# Side-chain edits in a minibinder against a dioxygenase ferredoxin

The starting design is a helical, 77-residue minibinder that cannot be placed with confidence on its target, the 3-phenylpropionate dioxygenase ferredoxin subunit from Actinomycetes. Every structure and effect on binding described here comes from computation rather than experiment.

Target: MDQPLADGSGNSTEIARCRLAQLRSGDGVSVPSAAGPIAIFEVEGEILAVQDTCTHEDASLADGFLDGHVIECPLHGGQFDIRSGLPVCLPAQLPLRRFETRSDGEFVYITT

Starting design: SEAERKAEWRAHEQLFLAAMMAVADDPNLTLDQKKAKLDEILADMLEVAKVFMGDNGAAEKQIAKYRRVFHRHVENQ

The two are predicted to dock like this:
């Protein structure tokens, strides 16, 4: 029986983490969580996390292609802005769930 | 310009993605036939990607990712 770490407030609970070094290549990283897999990206020094499963098809967005803040789904080419989670072009129609992040310089922590 | 070159690659990329999805969605193909046809498209896609990305490994990295994604997609149907 595993419970996410809490930050002591009850409003923010760690549900996943990855090493910051894993983001260094510019590729997204998919990590499991109780909320489903989460895609984590580093763009221009900003760490952004969204649901990893594309809302159009069951594809991993961490496996997609990032151009600026726009992630392209690798199956149908639908695009999302990872800052807002909003679809940018078809076939993407439904927004991605977004997650808050923080980093201590070694790890990136994803919270709800 | 770099922006025009990215846009031209993206247009080719979208055509290849559509072709691969048509293979994945073809009810008359077996899994082995789908994989073989995907690999044929990916080989062509790689040659086009090299034109836009150069012969430095970037095209191979991107095509390998597409292969992984599409093979997994048809396997999970």
């Amino acid at each position: 029986m595993d419970q996410p770490l809490a930050d002591g407030s009850g409003n923010s609970t760690e549900i996943a983490r990855c090493r910051l070094a894993q983001l260094r290549s510019g590729d997204g990283v998919s990590v499991p969580s109780a909320a489903g897999p989460i895609a984590i990206f580093e763009v221009e020094g900003e760490i952004l996390a969204v649901q990893d499963t594309c809302t159009h098809e069951d594809a991993s967005l961490a496996d997609g292609f990032l151009d600026g803040h726009v992630i392209e789904c690798p199956l149908h080419g639908g695009q999302f802005d990872i800052r807002s989670g909003l679809p940018v072009c078809l076939p993407a129609q439904l927004p991605l769930r977004r997650f808050e992040t923080r980093s201590d310089g070694e790890f990136v922590y994803i919270t709800t | 310009s770099e922006a025009e070159r990215k846009a031209e690659w993206r247009a080719h990329e979208q055509l290849f993605l559509a072709a691969m999805m048509a293979v994945a969605d073809d009810p008359n193909l077996t899994l082995d036939q789908k994989k073989a046809k995907l690999d044929e498209i990916l080989a062509d896609m790689l040659e086009v990607a090299k034109v836009f990305m150069g012969d430095n490994g970037a095209a191979e990295k991107q095509i390998a990712k597409y292969r992984r994604v599409f093979h997994r997609h048809v396997e999970n149907q």

Each step edits the template, meaning the best design so far. Residues belong to the binder unless marked as the target's.

## Step 1: Leu17→Thr + Tyr66→Trp

Leu17 in helix 1 and Tyr66 in helix 3 have no reliable contacts yet. Would these edits disrupt predicted binding?

Result: No, it looks about the same. The pose remains uncertain, and the starting design stays the template.

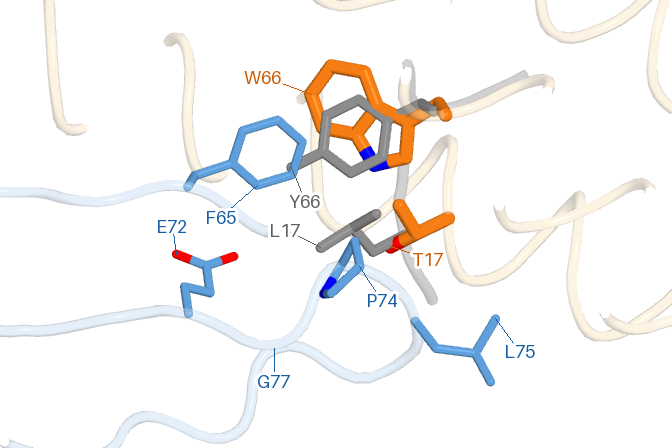
Leu17→Thr and Tyr66→Trp, old side chains gray and new orange, with target Phe65, Glu72 and Leu75 in blue. Throughout, dashed lines are the polar contacts of just the one model drawn; the text counts only contacts that most of the models share.

## Step 2: Arg10→His + Tyr66→Arg

Arg10 in helix 1, like Tyr66, has no defined partner. Is this variant predicted to improve on the template?

Result: Yes, a large improvement, and both edits carry forward. A pose emerges with His10 against target Cys89. Arg66 rests on target Phe65, forms a salt bridge with target Glu72 and hydrogen-bonds to the backbone of target Pro74. The charge pairing plausibly anchors the binder, though either edit could be responsible.

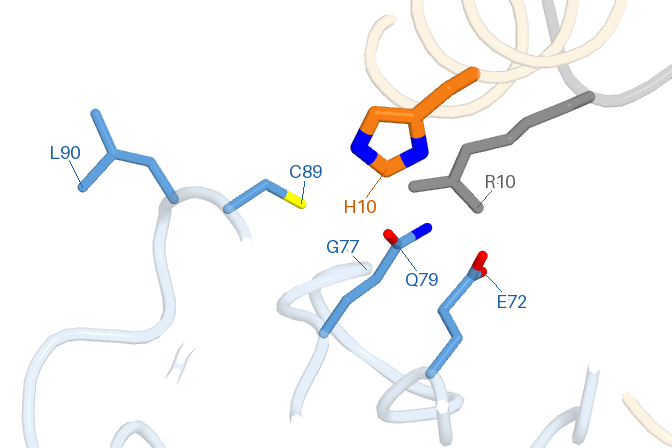
Arg10→His beside target Glu72, Gln79 and Cys89.

## Step 3: Gln14→Lys + Arg66→Glu

Gln14 in helix 1 grazes target Leu90, while Arg66 pairs with target Glu72. Is the binder expected to bind better with these edits?

Result: No, far worse. The pose becomes uncertain, probably because Glu66 puts a negative charge opposite the target's glutamate, although Lys14 may contribute.

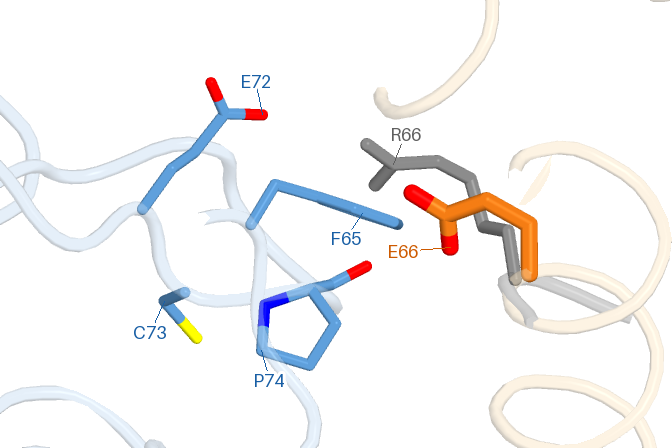
Arg66→Glu beside target Phe65, Glu72 and Pro74.

## Step 4: Glu13→Gln + Val69→Arg

Glu13 in helix 1 lies near the like charge of target Glu72. Val69 in helix 3 touches target Pro74 and Leu75. Do these edits leave predicted binding unchanged?

Result: No, it falls sharply. Gln13 hydrogen-bonds to target Glu72, and Arg69 to the backbone of target Asp63. However, position 69 loses target Leu75, and Leu17 loses target His76. The lost packing may outweigh the new bonds.

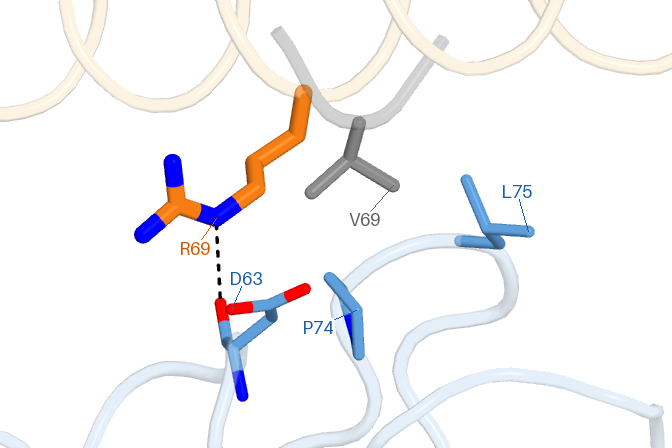
Val69→Arg beside target Asp63, Pro74 and Leu75.

## Step 5: Lys6→Ser + Leu17→Lys

In helix 1, Lys6 forms a salt bridge with target Asp67, and Leu17 leans on target His76. Would these edits disrupt modelled binding?

Result: Yes, severely, and no reliable pose remains. Removing a charge pair and forcing a charge into a packing position could both be costly.

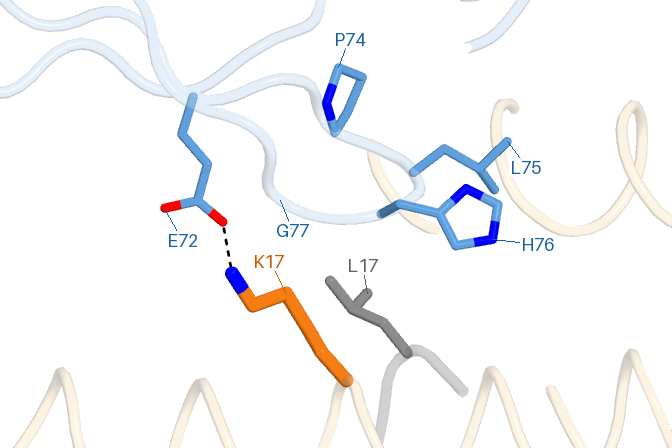
Leu17→Lys beside target Leu75, His76 and Gly77.

## Step 6: Val51→Ile + Phe70→Trp

Val51 in helix 2 makes no lasting target contact, while Phe70 in helix 3 meets target Leu75. Is this variant a predicted improvement?

Result: No, roughly equal, so the template stays. Trp70 reaches target Leu75 and His76, and Lys61 pairs with target Asp27, but Arg66 loses its backbone hydrogen bond. Position 70 seems to have room for a larger ring.

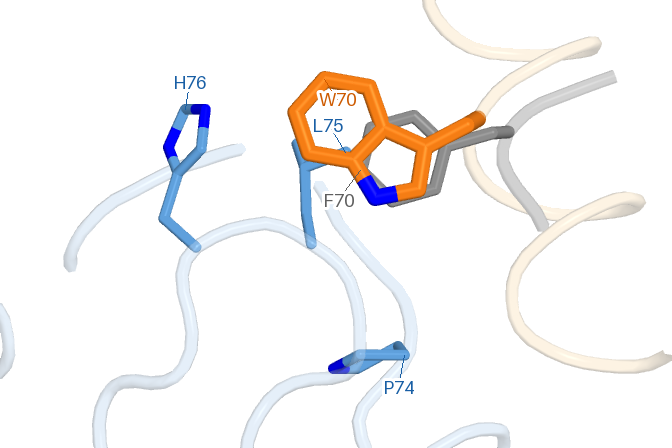
Phe70→Trp beside target Pro74, Leu75 and His76.

## Step 7: Lys6→Ala + Gln62→Val

Lys6 pairs with target Asp67, and Gln62 in helix 3 lies against target Phe65. Is predicted binding better with these edits?

Result: No, worse. Val62 still touches target Phe65, and Arg66 gains packing against target Pro74, but Ala6 has no steady partner. The missing salt bridge is a likely cause, though it is not isolated here.

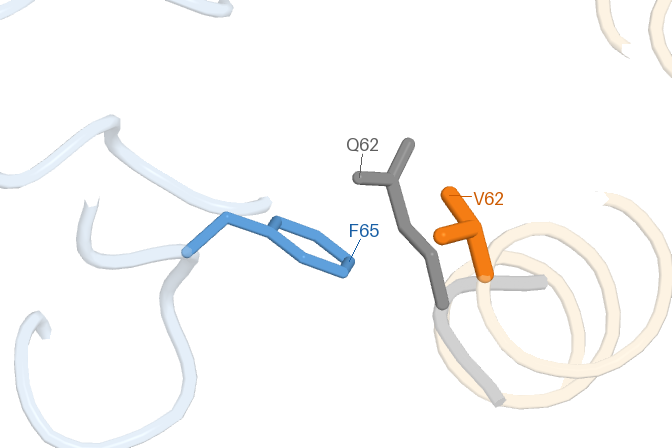
Gln62→Val beside target Phe65.

## Step 8: Lys6→Arg + Leu17→Ser

Lys6 and Leu17 engage target Asp67 and His76, respectively. Do these replacements leave computed binding unchanged?

Result: No, it drops steeply. Arg6 keeps the salt bridge, but Ser17 only brushes target Glu72 and Leu75, and Arg66 loses its backbone hydrogen bond. With the charge pair intact, suspicion falls on the loss of leucine's nonpolar bulk.

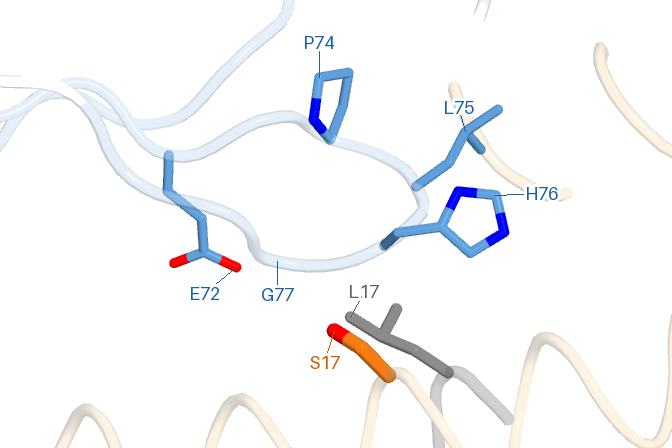
Leu17→Ser beside target Glu72, Leu75 and His76.

## Step 9: Lys6→Tyr + Lys65→His

Lys6 pairs with target Asp67, and Lys65 in helix 3 with target Asp27. Lys65 also touches target Asp63 and Phe65 and hydrogen-bonds to the backbone of target Gly64. Would these edits disrupt predicted binding?

Result: Yes, badly. The binder has no clear placement, perhaps because two largely neutral rings cannot replace positive charges on this acidic surface.

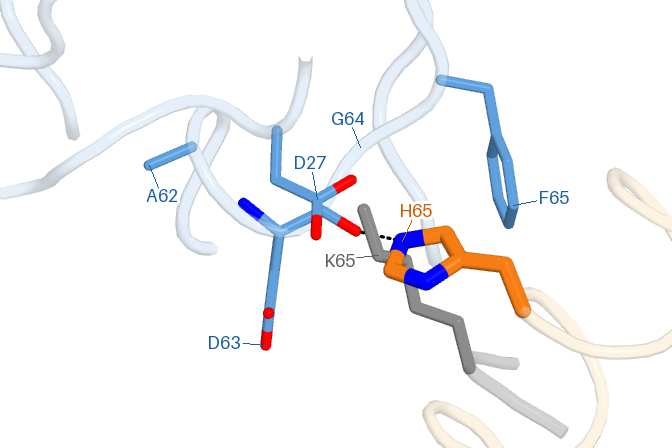
Lys65→His beside target Asp27, Asp63 and Phe65.

## Step 10: Gln14→Leu + Lys65→Met

Gln14 scarcely reaches target Leu90, whereas Lys65 combines packing with a salt bridge to target Asp27. Is this variant predicted to surpass the template?

Result: Yes, an improvement, and it becomes the template. Leu14 settles on target Gly77, where the lack of a side chain allows close approach. Met65 gives up lysine's polar bonds but still contacts target Asp63 and Phe65. Better nonpolar packing at either site may explain the gain.

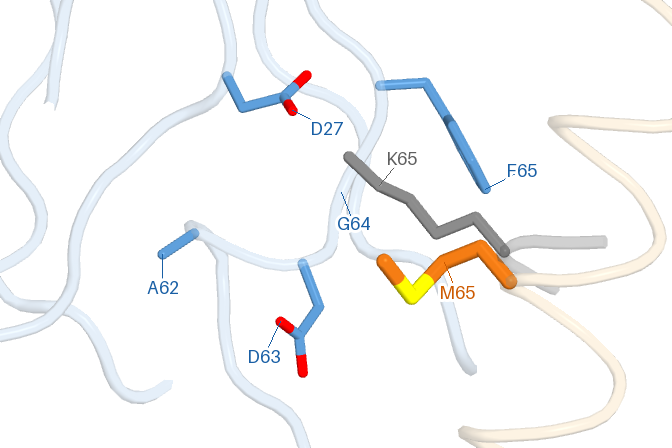
Lys65→Met beside target Asp27, Asp63 and Phe65.

## Step 11: His10→Gln + Gln62→Val

His10 now hydrogen-bonds to the backbone of target Gly77 and rests on target Gln79. Gln62 touches target Phe65. Is modelled binding better with these edits?

Result: No, far worse, with no dependable pose. Val62 was compatible with a pose in step 7, which tentatively points to the loss of histidine.

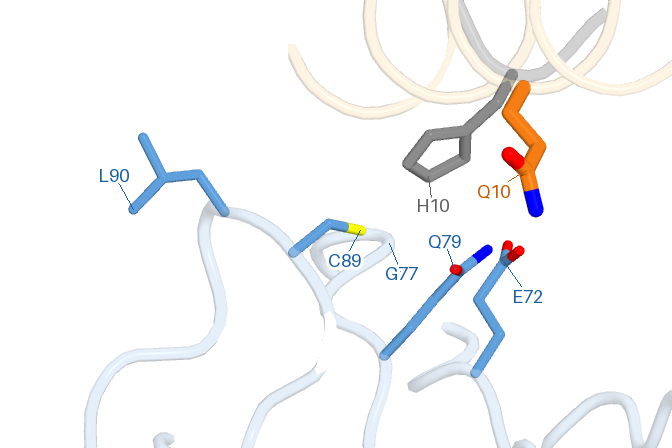
His10→Gln, laid onto the template's pose, beside target Gly77, Gln79 and Cys89.

## Step 12: Glu13→Gln + Phe70→Gly

Glu13 sits near target Glu72, and Phe70 covers target Leu75. Do these edits leave predicted binding unchanged?

Result: No, it goes far down. Gln13 only skims target Glu72, and Gly70 makes no stable contact. Glycine removes the ring and can destabilize a helix, which probably outweighs any relief of charge repulsion.

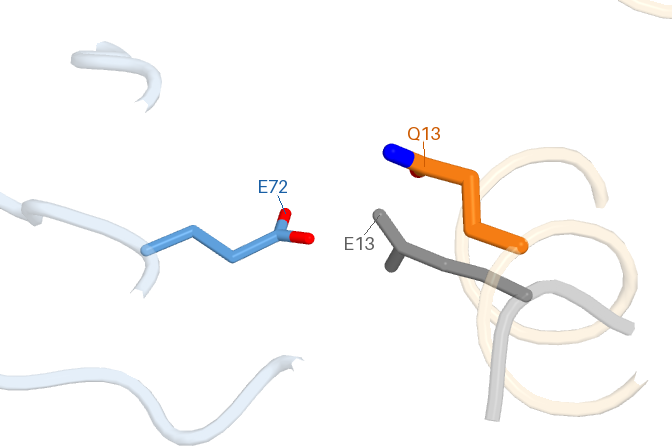
Glu13→Gln beside target Glu72.

## Step 13: Leu17→Tyr + His73→Asn

Leu17 meets target His76, and His73 in helix 3 meets target Leu75. Would these edits disrupt computed binding?

Result: Yes, greatly. Tyr17 hydrogen-bonds to target Glu72 and spreads over target Leu75, His76 and Gly77, while Asn73 keeps the old partner. Yet Leu14 loses target Gly77, and Arg66 its backbone hydrogen bond, suggesting that tyrosine crowds its neighbors.

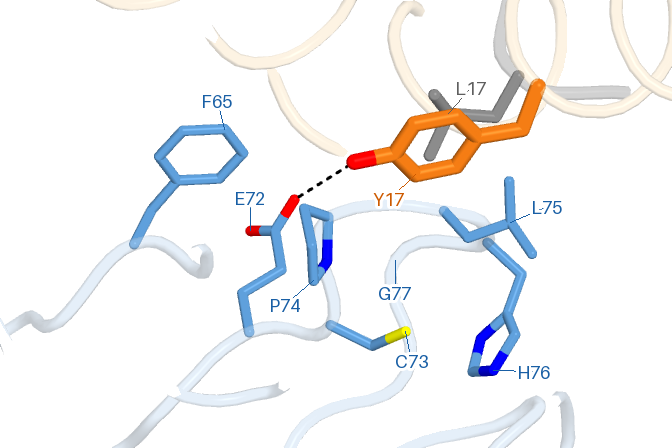
Leu17→Tyr beside target Glu72, Leu75, His76 and Gly77.

## Step 14: Glu13→Val + Met21→Gln

Glu13 still faces target Glu72, while Met21 in helix 1 touches target Leu75 and His76. Is this variant expected to improve on the template?

Result: Yes, an improvement, and both edits are kept. Val13 just grazes target Glu72, and Gln21 hydrogen-bonds to target His76. His10 gains a hydrogen bond and packing with target Glu72, and Lys6 adds packing against target Asp67, though Arg66 loses its backbone bond and Val69 loses target Leu75. Reduced repulsion and the new bonds may both help.

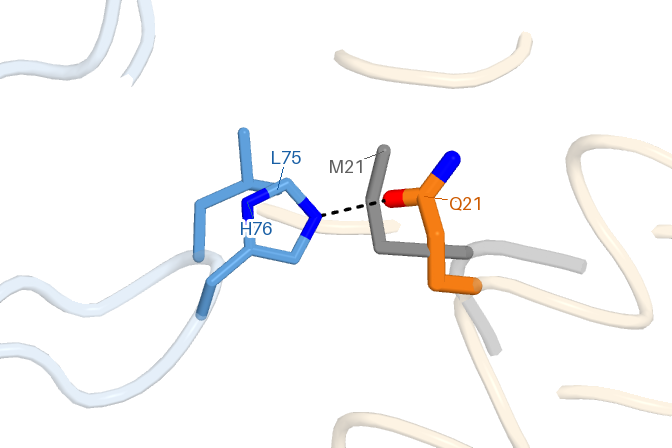
Met21→Gln beside target Leu75 and His76.

## Step 15: Gln62→Leu + Arg68→Thr

In helix 3, Gln62 rests on target Phe65, while Arg68 has no regular target partner. Is predicted binding better with these edits?

Result: No, much worse. Neither new residue holds a target contact, His10 loses target Glu72, and Lys6 loses its added packing. These distant losses suggest a shift in how the binder sits.

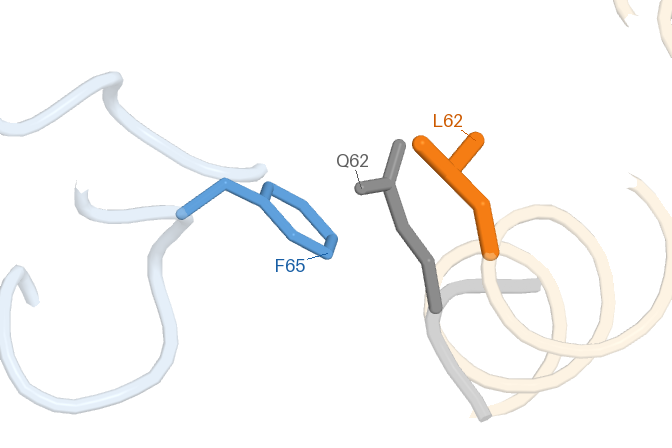
Gln62→Leu beside target Phe65.

## Step 16: Met20→Leu + Gln62→Tyr

Met20 in helix 1 lacks a steady target contact, and Gln62 adjoins target Phe65. Do these edits leave modelled binding unchanged?

Result: No, it falls heavily. Tyr62 keeps target Phe65, and Leu20 stays unengaged. Arg66 and Val69 regain contacts with target Pro74 and Leu75, but His10 and Lys6 suffer the same losses as in step 15. This trade does not clearly explain so large a drop.

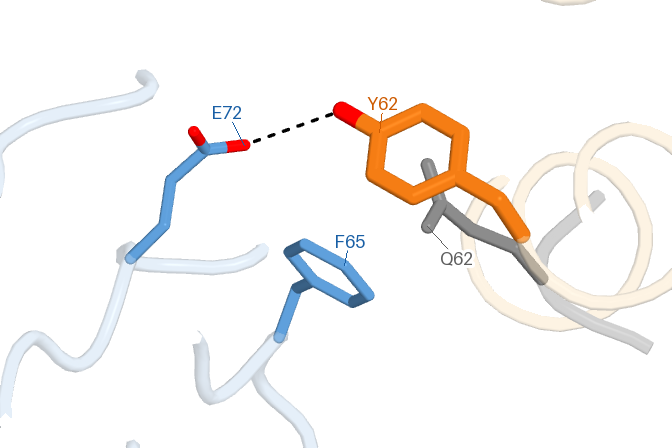
Gln62→Tyr beside target Phe65 and Glu72.

## Step 17: His10→Gln + Lys61→His

His10 hydrogen-bonds to target Glu72, Gly77 and Gln79, nestling against these and target Cys89. Lys61 in helix 3 pairs with target Asp27. Would these edits disrupt predicted binding?

Result: Yes, strongly. Gln10 keeps the bonds to target Gly77 and Gln79 but loses the other contacts. His61 hardly reaches target Asp27, and Met65 loses target Asp63. Both the ring and the salt bridge probably matter.

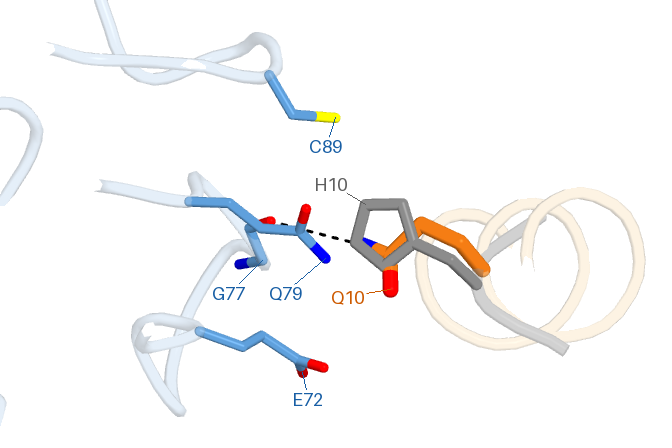
His10→Gln beside target Glu72, Gly77, Gln79 and Cys89.

## The final design

The best design comes from step 14 and carries Arg10→His + Glu13→Val + Gln14→Leu + Met21→Gln + Lys65→Met + Tyr66→Arg. It has a confident modelled interface and is predicted to bind far better than the start.

Final sequence: SEAERKAEWHAHVLLFLAAMQAVADDPNLTLDQKKAKLDEILADMLEVAKVFMGDNGAAEKQIAMRRRVFHRHVENQ

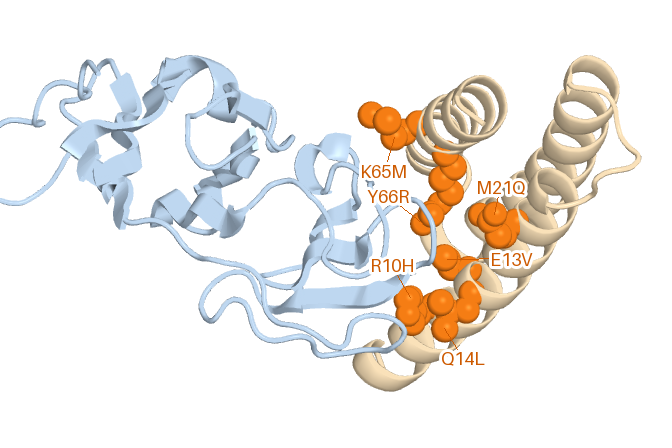
The final complex, target pale blue and binder pale orange, with side chains that differ from the start as orange spheres.

## What this target wants

Because edits came in pairs, preferences at single positions are inferences. The predictions favor positive charges opposite the target's acids: Lys6, Lys61, Arg66 and Arg72 pair with target Asp67, Asp27, Glu72 and Asp63, respectively.

They also favor mostly nonpolar cover for the target loop from Pro74 to Gly77, supplied by Leu14, Leu17, Val69, His73 and an aromatic ring at position 70. Gln62 and Met65 lie against target Phe65. Two residues combine packing with hydrogen bonds: His10 at target Glu72, Gly77 and Gln79, and Gln21 at target His76.

The predictions disfavor acids at positions 13 and 66, lysine, serine or tyrosine at 17, arginine at 69 and glycine at 70. Every variant replacing Lys6, His10 or Gln62 also fares worse, which argues for keeping all three.